Q: The target is thioredoxin-dependent peroxiredoxin: MPQLSVGDDAPSIVLPAVDGTDFDLSTFKGKRVILTFFRFDSCPFCNLRVHRLVKRWGEFPEDTVMVGIFDAKLSALKKRMKKHKVPFTLVADETYEHFLNNGVKKSFFRVMLAPLRAPLTFLETVVRGYIPLTLSIPKLSTLPVDILIDENGKIAEAHYCRDTVDHLPIERMVDFAKGN
The starting minibinder is: SELLRRYERLYREFMRYKRRGDAEGQRRIIRAAFAKINPSMAEIVLENMSEEFAFAYIEIFLRNLVRALRRLN

Structure prediction before any mutation:
Amino acid sequence: MPQLSVGDDAPSIVLPAVDGTDFDLSTFKGKRVILTFFRFDSCPFCNLRVHRLVKRWGEFPEDTVMVGIFDAKLSALKKRMKKHKVPFTLVADETYEHFLNNGVKKSFFRVMLAPLRAPLTFLETVVRGYIPLTLSIPKLSTLPVDILIDENGKIAEAHYCRDTVDHLPIERMVDFAKGN
Amino acid sequence: SELLRRYERLYREFMRYKRRGDAEGQRRIIRAAFAKINPSMAEIVLENMSEEFAFAYIEIFLRNLVRALRRLN
Repeated sequence: MPQLSVGDDAPSIVLPAVDGTDFDLSTFKGKRVILTFFRFDSCPFCNLRVHRLVKRWGEFPEDTVMVGIFDAKLSALKKRMKKHKVPFTLVADETYEHFLNNGVKKSFFRVMLAPLRAPLTFLETVVRGYIPLTLSIPKLSTLPVDILIDENGKIAEAHYCRDTVDHLPIERMVDFAKGN
Repeated sequence: SELLRRYERLYREFMRYKRRGDAEGQRRIIRAAFAKINPSMAEIVLENMSEEFAFAYIEIFLRNLVRALRRLN
């Protein structure tokens, strides 16, 4: 499936959210949206990214719309993410349909590059107790994606990560949320 | 630091086993390197990589980790 490009229409996404609501991306036209395709719910680097976003949430405008999509059952995602007290929307794509439809790639070897490139970041996941609870190679192989969607529902940036730590800098997400 | 000394020792021991051609010793170091970090990582490396790639992977991991820990001091 094709990857998103700048100027494309935002994808159609309707998924159950951890807060018990049904999330529909189309209802956010008129607002800037930060959308991340994460990986499986117990992914150590994903949990570290969520932790860092929560820690720095005060830097974002109060009306920021941020959505994290996980390859997980809703109940598992809710359980896994409870400790973070996430102030933004988390949704579960149990069937992996939205990952496939939006060109999210899998690469076991590229995923394994992160501990080599960022060994201290890898150790931080251990110190924080973020332990993968699956040995499924297909689940372990998903590469994350950060998508910035403007007020007109158009893609402003589509960042397909090269490895599991290659997210957009949080500073860029903050700047985007502020209108820059 | 105690963490740096641990991983320096593991790296030296791994390189010793490598020089001897001791594959079992190298596998033991892979397990030791991840035992208190992420035990699933040892299994992923040993069960899902070729032996040659697994040994190269751990050598690079230990070297990069030791270098990074030295910079903290």

A: All structures and binding effects here are computed, not measured, and may be mistaken.

Q: Tighter or looser binding after Y57->L in the binder?

A: Looser, by prediction. Y57, in the binder's helix 4, lies against target M112 and L116 and hydrogen-bonds to the M112 backbone. Leucine is shorter and has no hydroxyl, which may explain why this design finds no reliable binding position. The parent sequence stays.

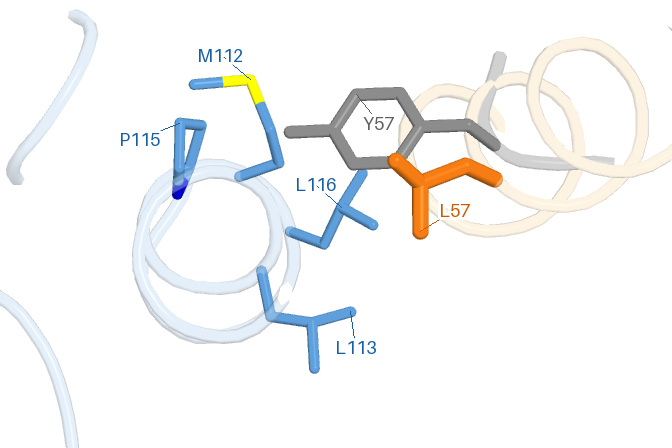
Y57->L beside target M112, L113, P115 and L116, with the old side chain gray, the new one orange and target residues blue. Only one of the repeated predictions is pictured each time, with dashes for its possible hydrogen bonds; the text goes by what most predictions agree on, which may be fewer bonds.

Q: Does N38->F/E43->R/N73->Q weaken the interaction?

A: Yes, it is predicted to, so the parent stands. Binder loop residue N38 rests on target P132, while E43 and N73 make no lasting contact. The variant's placement is uncertain, and no single replacement can be blamed.

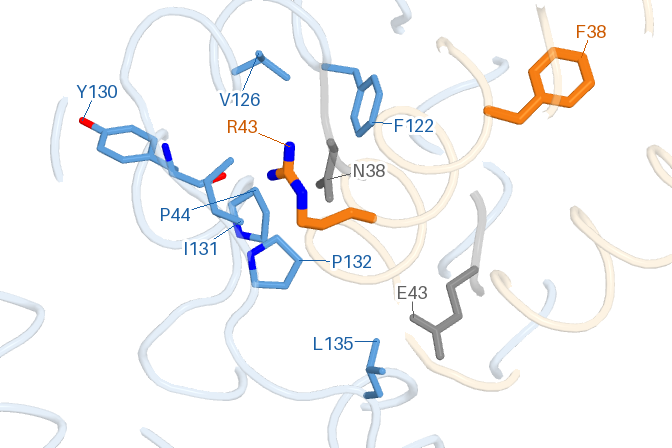
N38->F/E43->R overlaid on the parent's pose, near target F122, I131, P132 and L135.

Q: I'm deciding whether to order F34->K/I37->L/I44->Y. Does it bind better or worse than the parent sequence?

A: Neither; predicted binding is about the same, and it isn't adopted. In binder helix 2, K34 gives up target F122, and L37 only grazes target L123 and V126. In helix 3, Y44 keeps target F108 and L135 but trades M112 and L140 for I137. Binder N48 loses its contacts while F61 gains target P119, so the changes may offset one another.

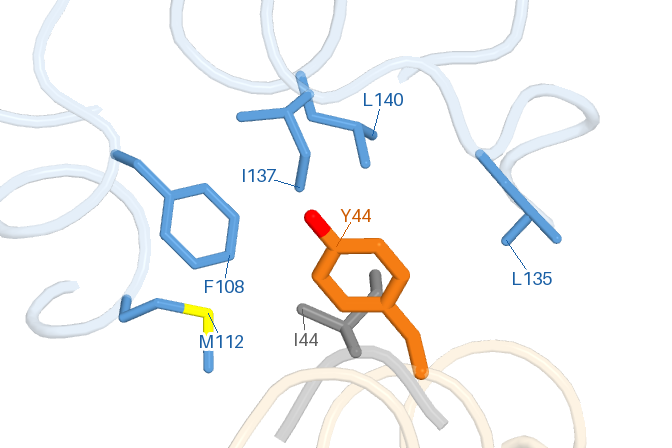
I44->Y among target F108, M112, L135, I137 and L140.

Q: Evaluate N38->W/L69->F: better binder, worse binder, or equivalent?

A: A worse binder, as modelled, and it is dropped. Large aromatics replace the loop residue touching target P132 and a helix 4 leucine touching target L120. Either might crowd the interface, but the design has no dependable pose to confirm that.

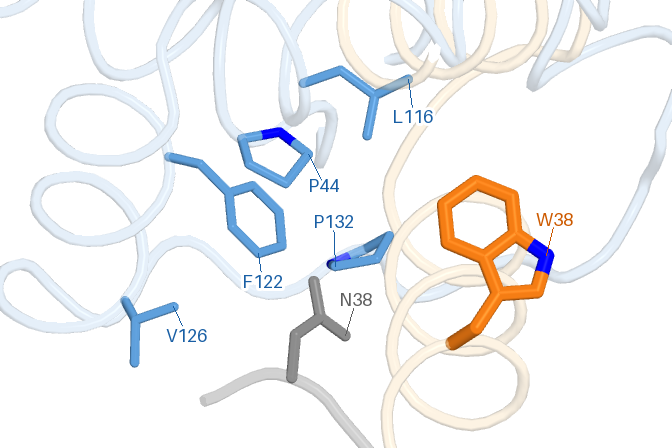
N38->W superimposed on the parent's pose, near target F122, V126 and P132.

Q: Should E43->V/M49->V/F53->L be considered a downgrade?

A: No, it is predicted to be a lateral move, and the parent remains. Binder position 43 stays free of consistent contacts. Shortening loop residue M49 loses target F108 and M112, and shortening F53 in helix 4 loses target F109. Those contacts appear dispensable here.

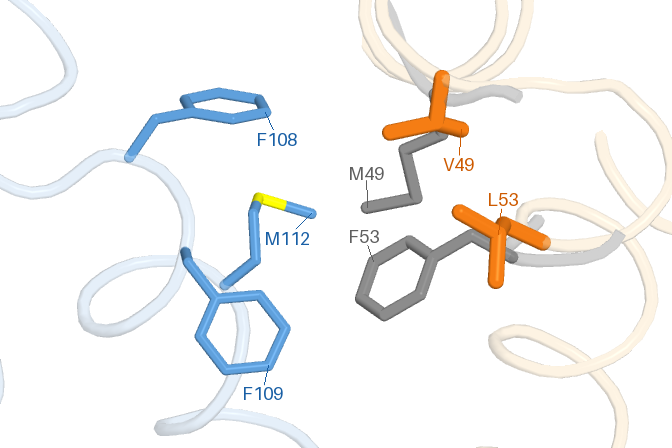
M49->V/F53->L beside target F108, F109 and M112.

Q: Characterise the binding outcome of I37->A/S40->W.

A: Greatly improved predicted binding; this becomes the parent sequence. S40, in binder helix 3, only brushes target L135, whereas tryptophan lies against L135 and P132 and hydrogen-bonds to the P132 backbone. A37 keeps target V126 but releases F122 and L123, and binder M41 loses target M112. Tryptophan's broad ring and NH donor plausibly suit this target loop, though the two replacements aren't tested apart.

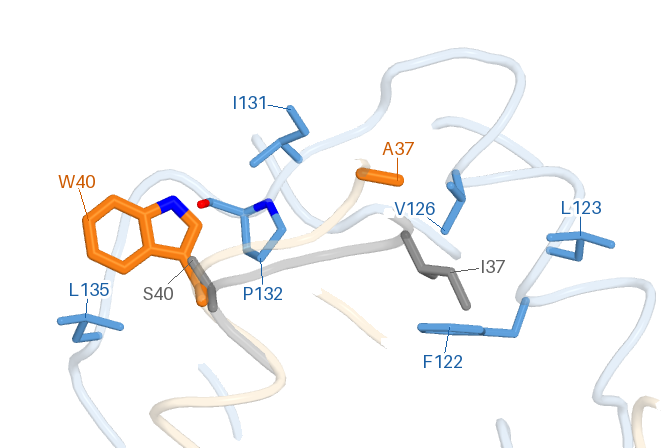
I37->A/S40->W with target F122, L123, V126, I131, P132 and L135.

Q: Tighter or looser after N64->D?

A: Looser in the prediction, so N64 stays. This helix 4 asparagine hydrogen-bonds to the backbone of target L116, while aspartate merely skims L116 and P119. The likely reason is that aspartate cannot donate to a backbone carbonyl and brings charge to a nonpolar patch.

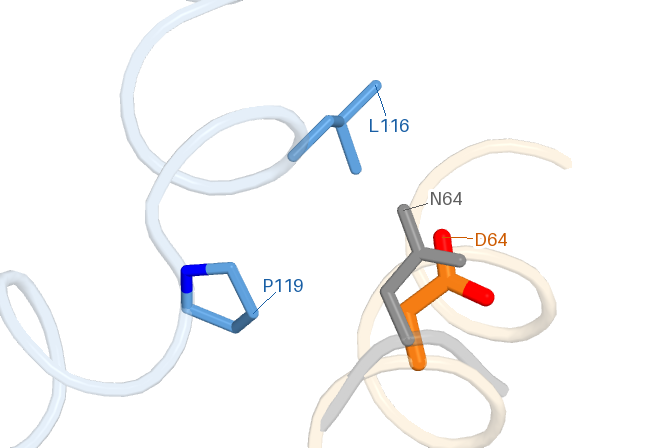
N64->D next to target L116 and P119.

Q: Does A68->R weaken the interaction?

A: Yes, the modelled interaction weakens, and the parent is kept. Both side chains meet target L120 from binder helix 4, so the contacts don't explain it. A long cation may fit poorly beside that leucine and the nearby target R117.

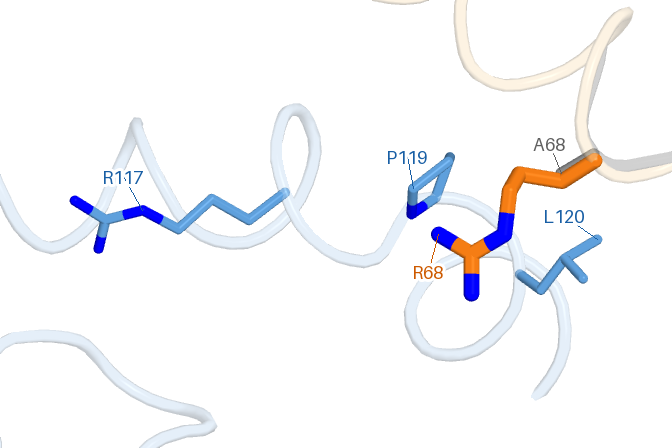
A68->R near target R117, P119 and L120.

Q: Would L3->W/F34->E/A68->K bind better or worse than the parent sequence?

A: Much worse, by prediction, and it is discarded. In the parent, helix 1 residue L3 lightly touches target L123, F34 meets target F122, and A68 meets target L120. Putting charges against the latter two could be costly, but the variant cannot be placed with confidence and the effects are inseparable.

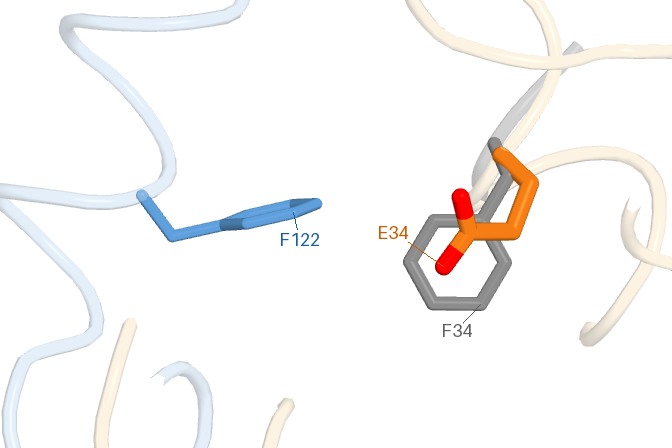
F34->E laid over the parent's pose, beside target F122.

Q: Evaluate E43->R alone: better, worse, or equivalent?

A: A better binder, as computed, and the new parent sequence. Glutamate in binder helix 3 hardly reaches target L135; arginine settles against it, probably using its longer hydrocarbon stem. Binder M41 also regains target M112. The earlier design containing this replacement loses ground, but it has two other changes and lacks A37 and W40.

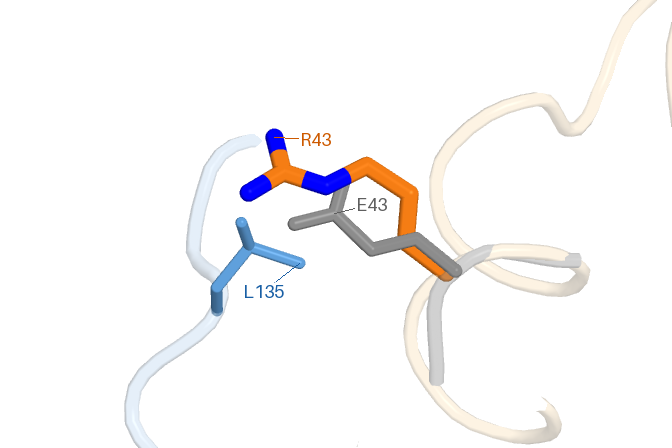
E43->R alongside target L135.

Q: Is A68->R a downgrade from this parent sequence?

A: Yes, a large predicted downgrade, so A68 is retained. Contact with target L120 again persists, leaving the cause unclear, but arginine here now fares poorly in two backgrounds.

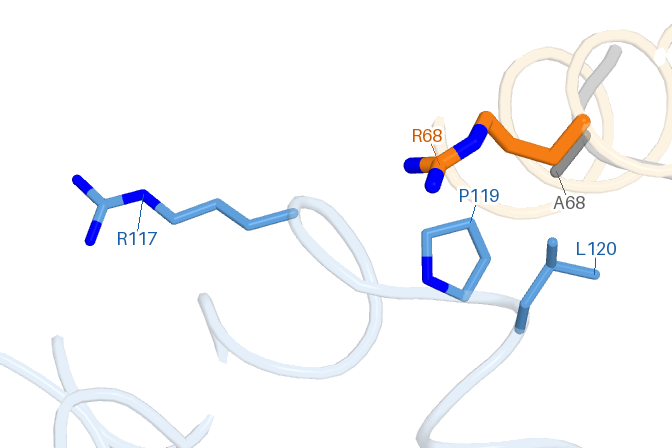
A68->R with target R117, P119 and L120.

Q: Characterise the outcome of Y17->F/A35->G/F53->E.

A: Improved binding is predicted, and all three carry forward. Binder positions 17 and 53 have no regular target contact before or after, and G35 in helix 2 just grazes target V126. Binder M41 swaps target M112 for P132, and F61 gains target L116. Meanwhile binder A37 loses target V126, and W40 loses its hydrogen bond. The interface seems to resettle, but these contacts don't clearly account for the gain.

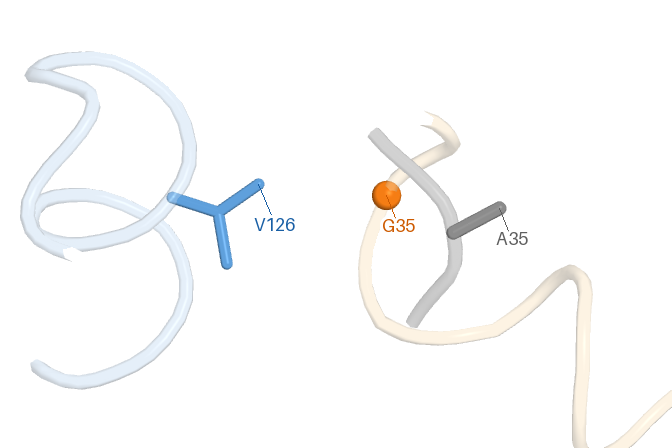
A35->G near target V126, with the earlier binder overlaid on the new pose.

Q: Tighter or looser after N38->A?

A: Tighter, as predicted, making this the parent sequence. N38 leans on target I131, while alanine lightly touches target F122 and V126. Binder W40 moves from target I131 and L133 to P44 and F122, M41 recovers target M112, and Y7 loses target L123. A smaller loop residue may let the tryptophan seat better, consistent with the setbacks in designs carrying aromatics at 38.

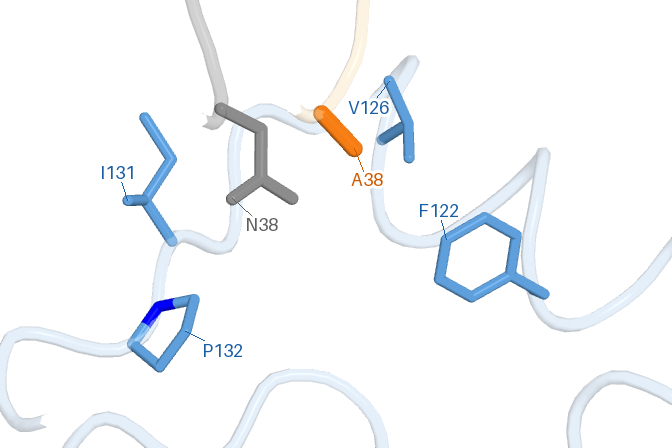
N38->A among target F122, V126, I131 and P132.

Q: Does L72->E weaken the interaction?

A: No, the computed interaction is essentially unaffected, and the parent keeps L72. Glutamate still contacts target L120. At this far end of binder helix 4, its charge can presumably reach solvent.

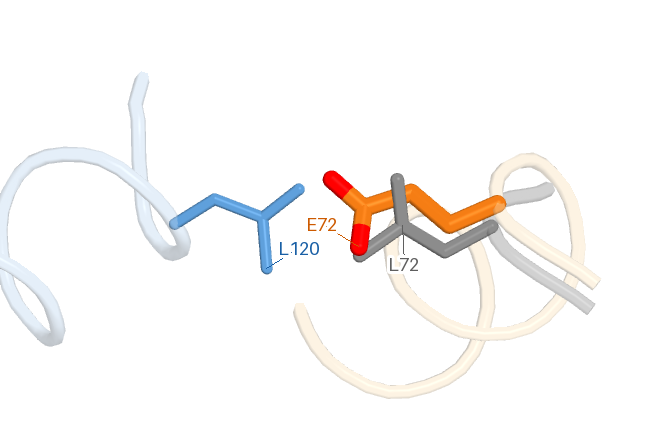
L72->E beside target L120.

Q: Does Y57->M/N64->I bind better or worse than the parent sequence?

A: Far worse; predicted binding drops sharply, and it is not kept. The binder loses its hydrogen bonds to the backbone of target M112 and L116. M57 scarcely reaches L116, and I64 rests on target P119 instead. Binder W40 shifts from target P44 and F122 to L140 and a hydrogen bond with the T134 backbone, while M41 loses target M112. Together with the single replacements at 57 and 64, this suggests that hydrophobic contact cannot substitute for these polar anchors.

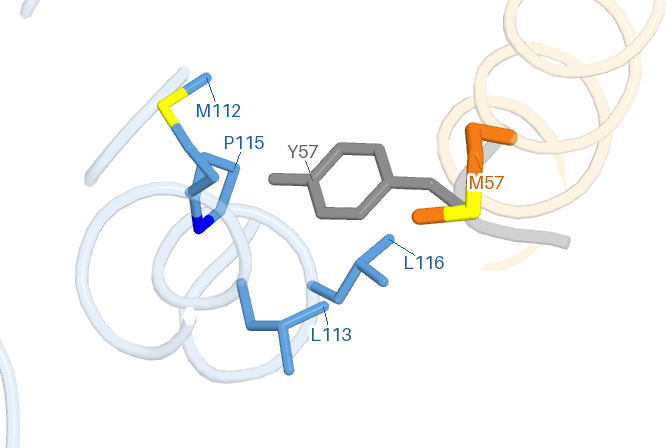
Y57->M with target M112, L113, P115 and L116.

Q: Which design comes out best overall?

A: The one carrying Y17->F/A35->G/I37->A/N38->A/S40->W/E43->R/F53->E. It is predicted to bind far better than the start, with a confidently modelled interface.
Its sequence is: SELLRRYERLYREFMRFKRRGDAEGQRRIIRAAFGKAAPWMARIVLENMSEEEAFAYIEIFLRNLVRALRRLN

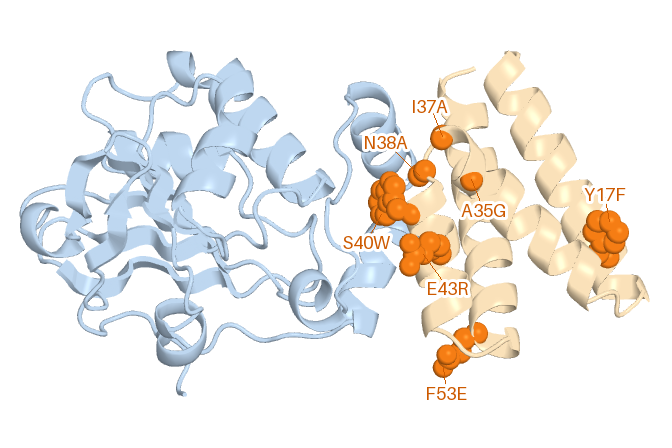
The final complex, with the target pale blue, the binder pale orange and side chains that differ from the start as orange spheres.

Q: What does this target want from a binder?

A: The predictions favor broad nonpolar coverage, anchored by hydrogen bonds to the target's backbone. In binder helix 3, that means a large aromatic at 40 against target P44, F122 and P132, and arginine's long stem at 43 against target L135. Hydrophobic M41 and I44 cover target F108, M112, P115, F122, L135 and L140, with N48 beside target F108 and I137.

In binder helix 4, they favor Y57 and N64 as hydrogen-bond partners for target M112 and L116. Nonpolar I60, F61, L65, A68 and L69 line the target's surface from P115 to L123, although I60, F61 and L65, like M41, are never varied.

Alanine suits binder position 38, and also 37 when paired with W40, while positions 49, 53 and 72 look tolerant. The predictions argue against removing the hydrogen-bond donors at 57 and 64, against a long positive side chain at 68 and, less certainly, against bulky aromatics at 38.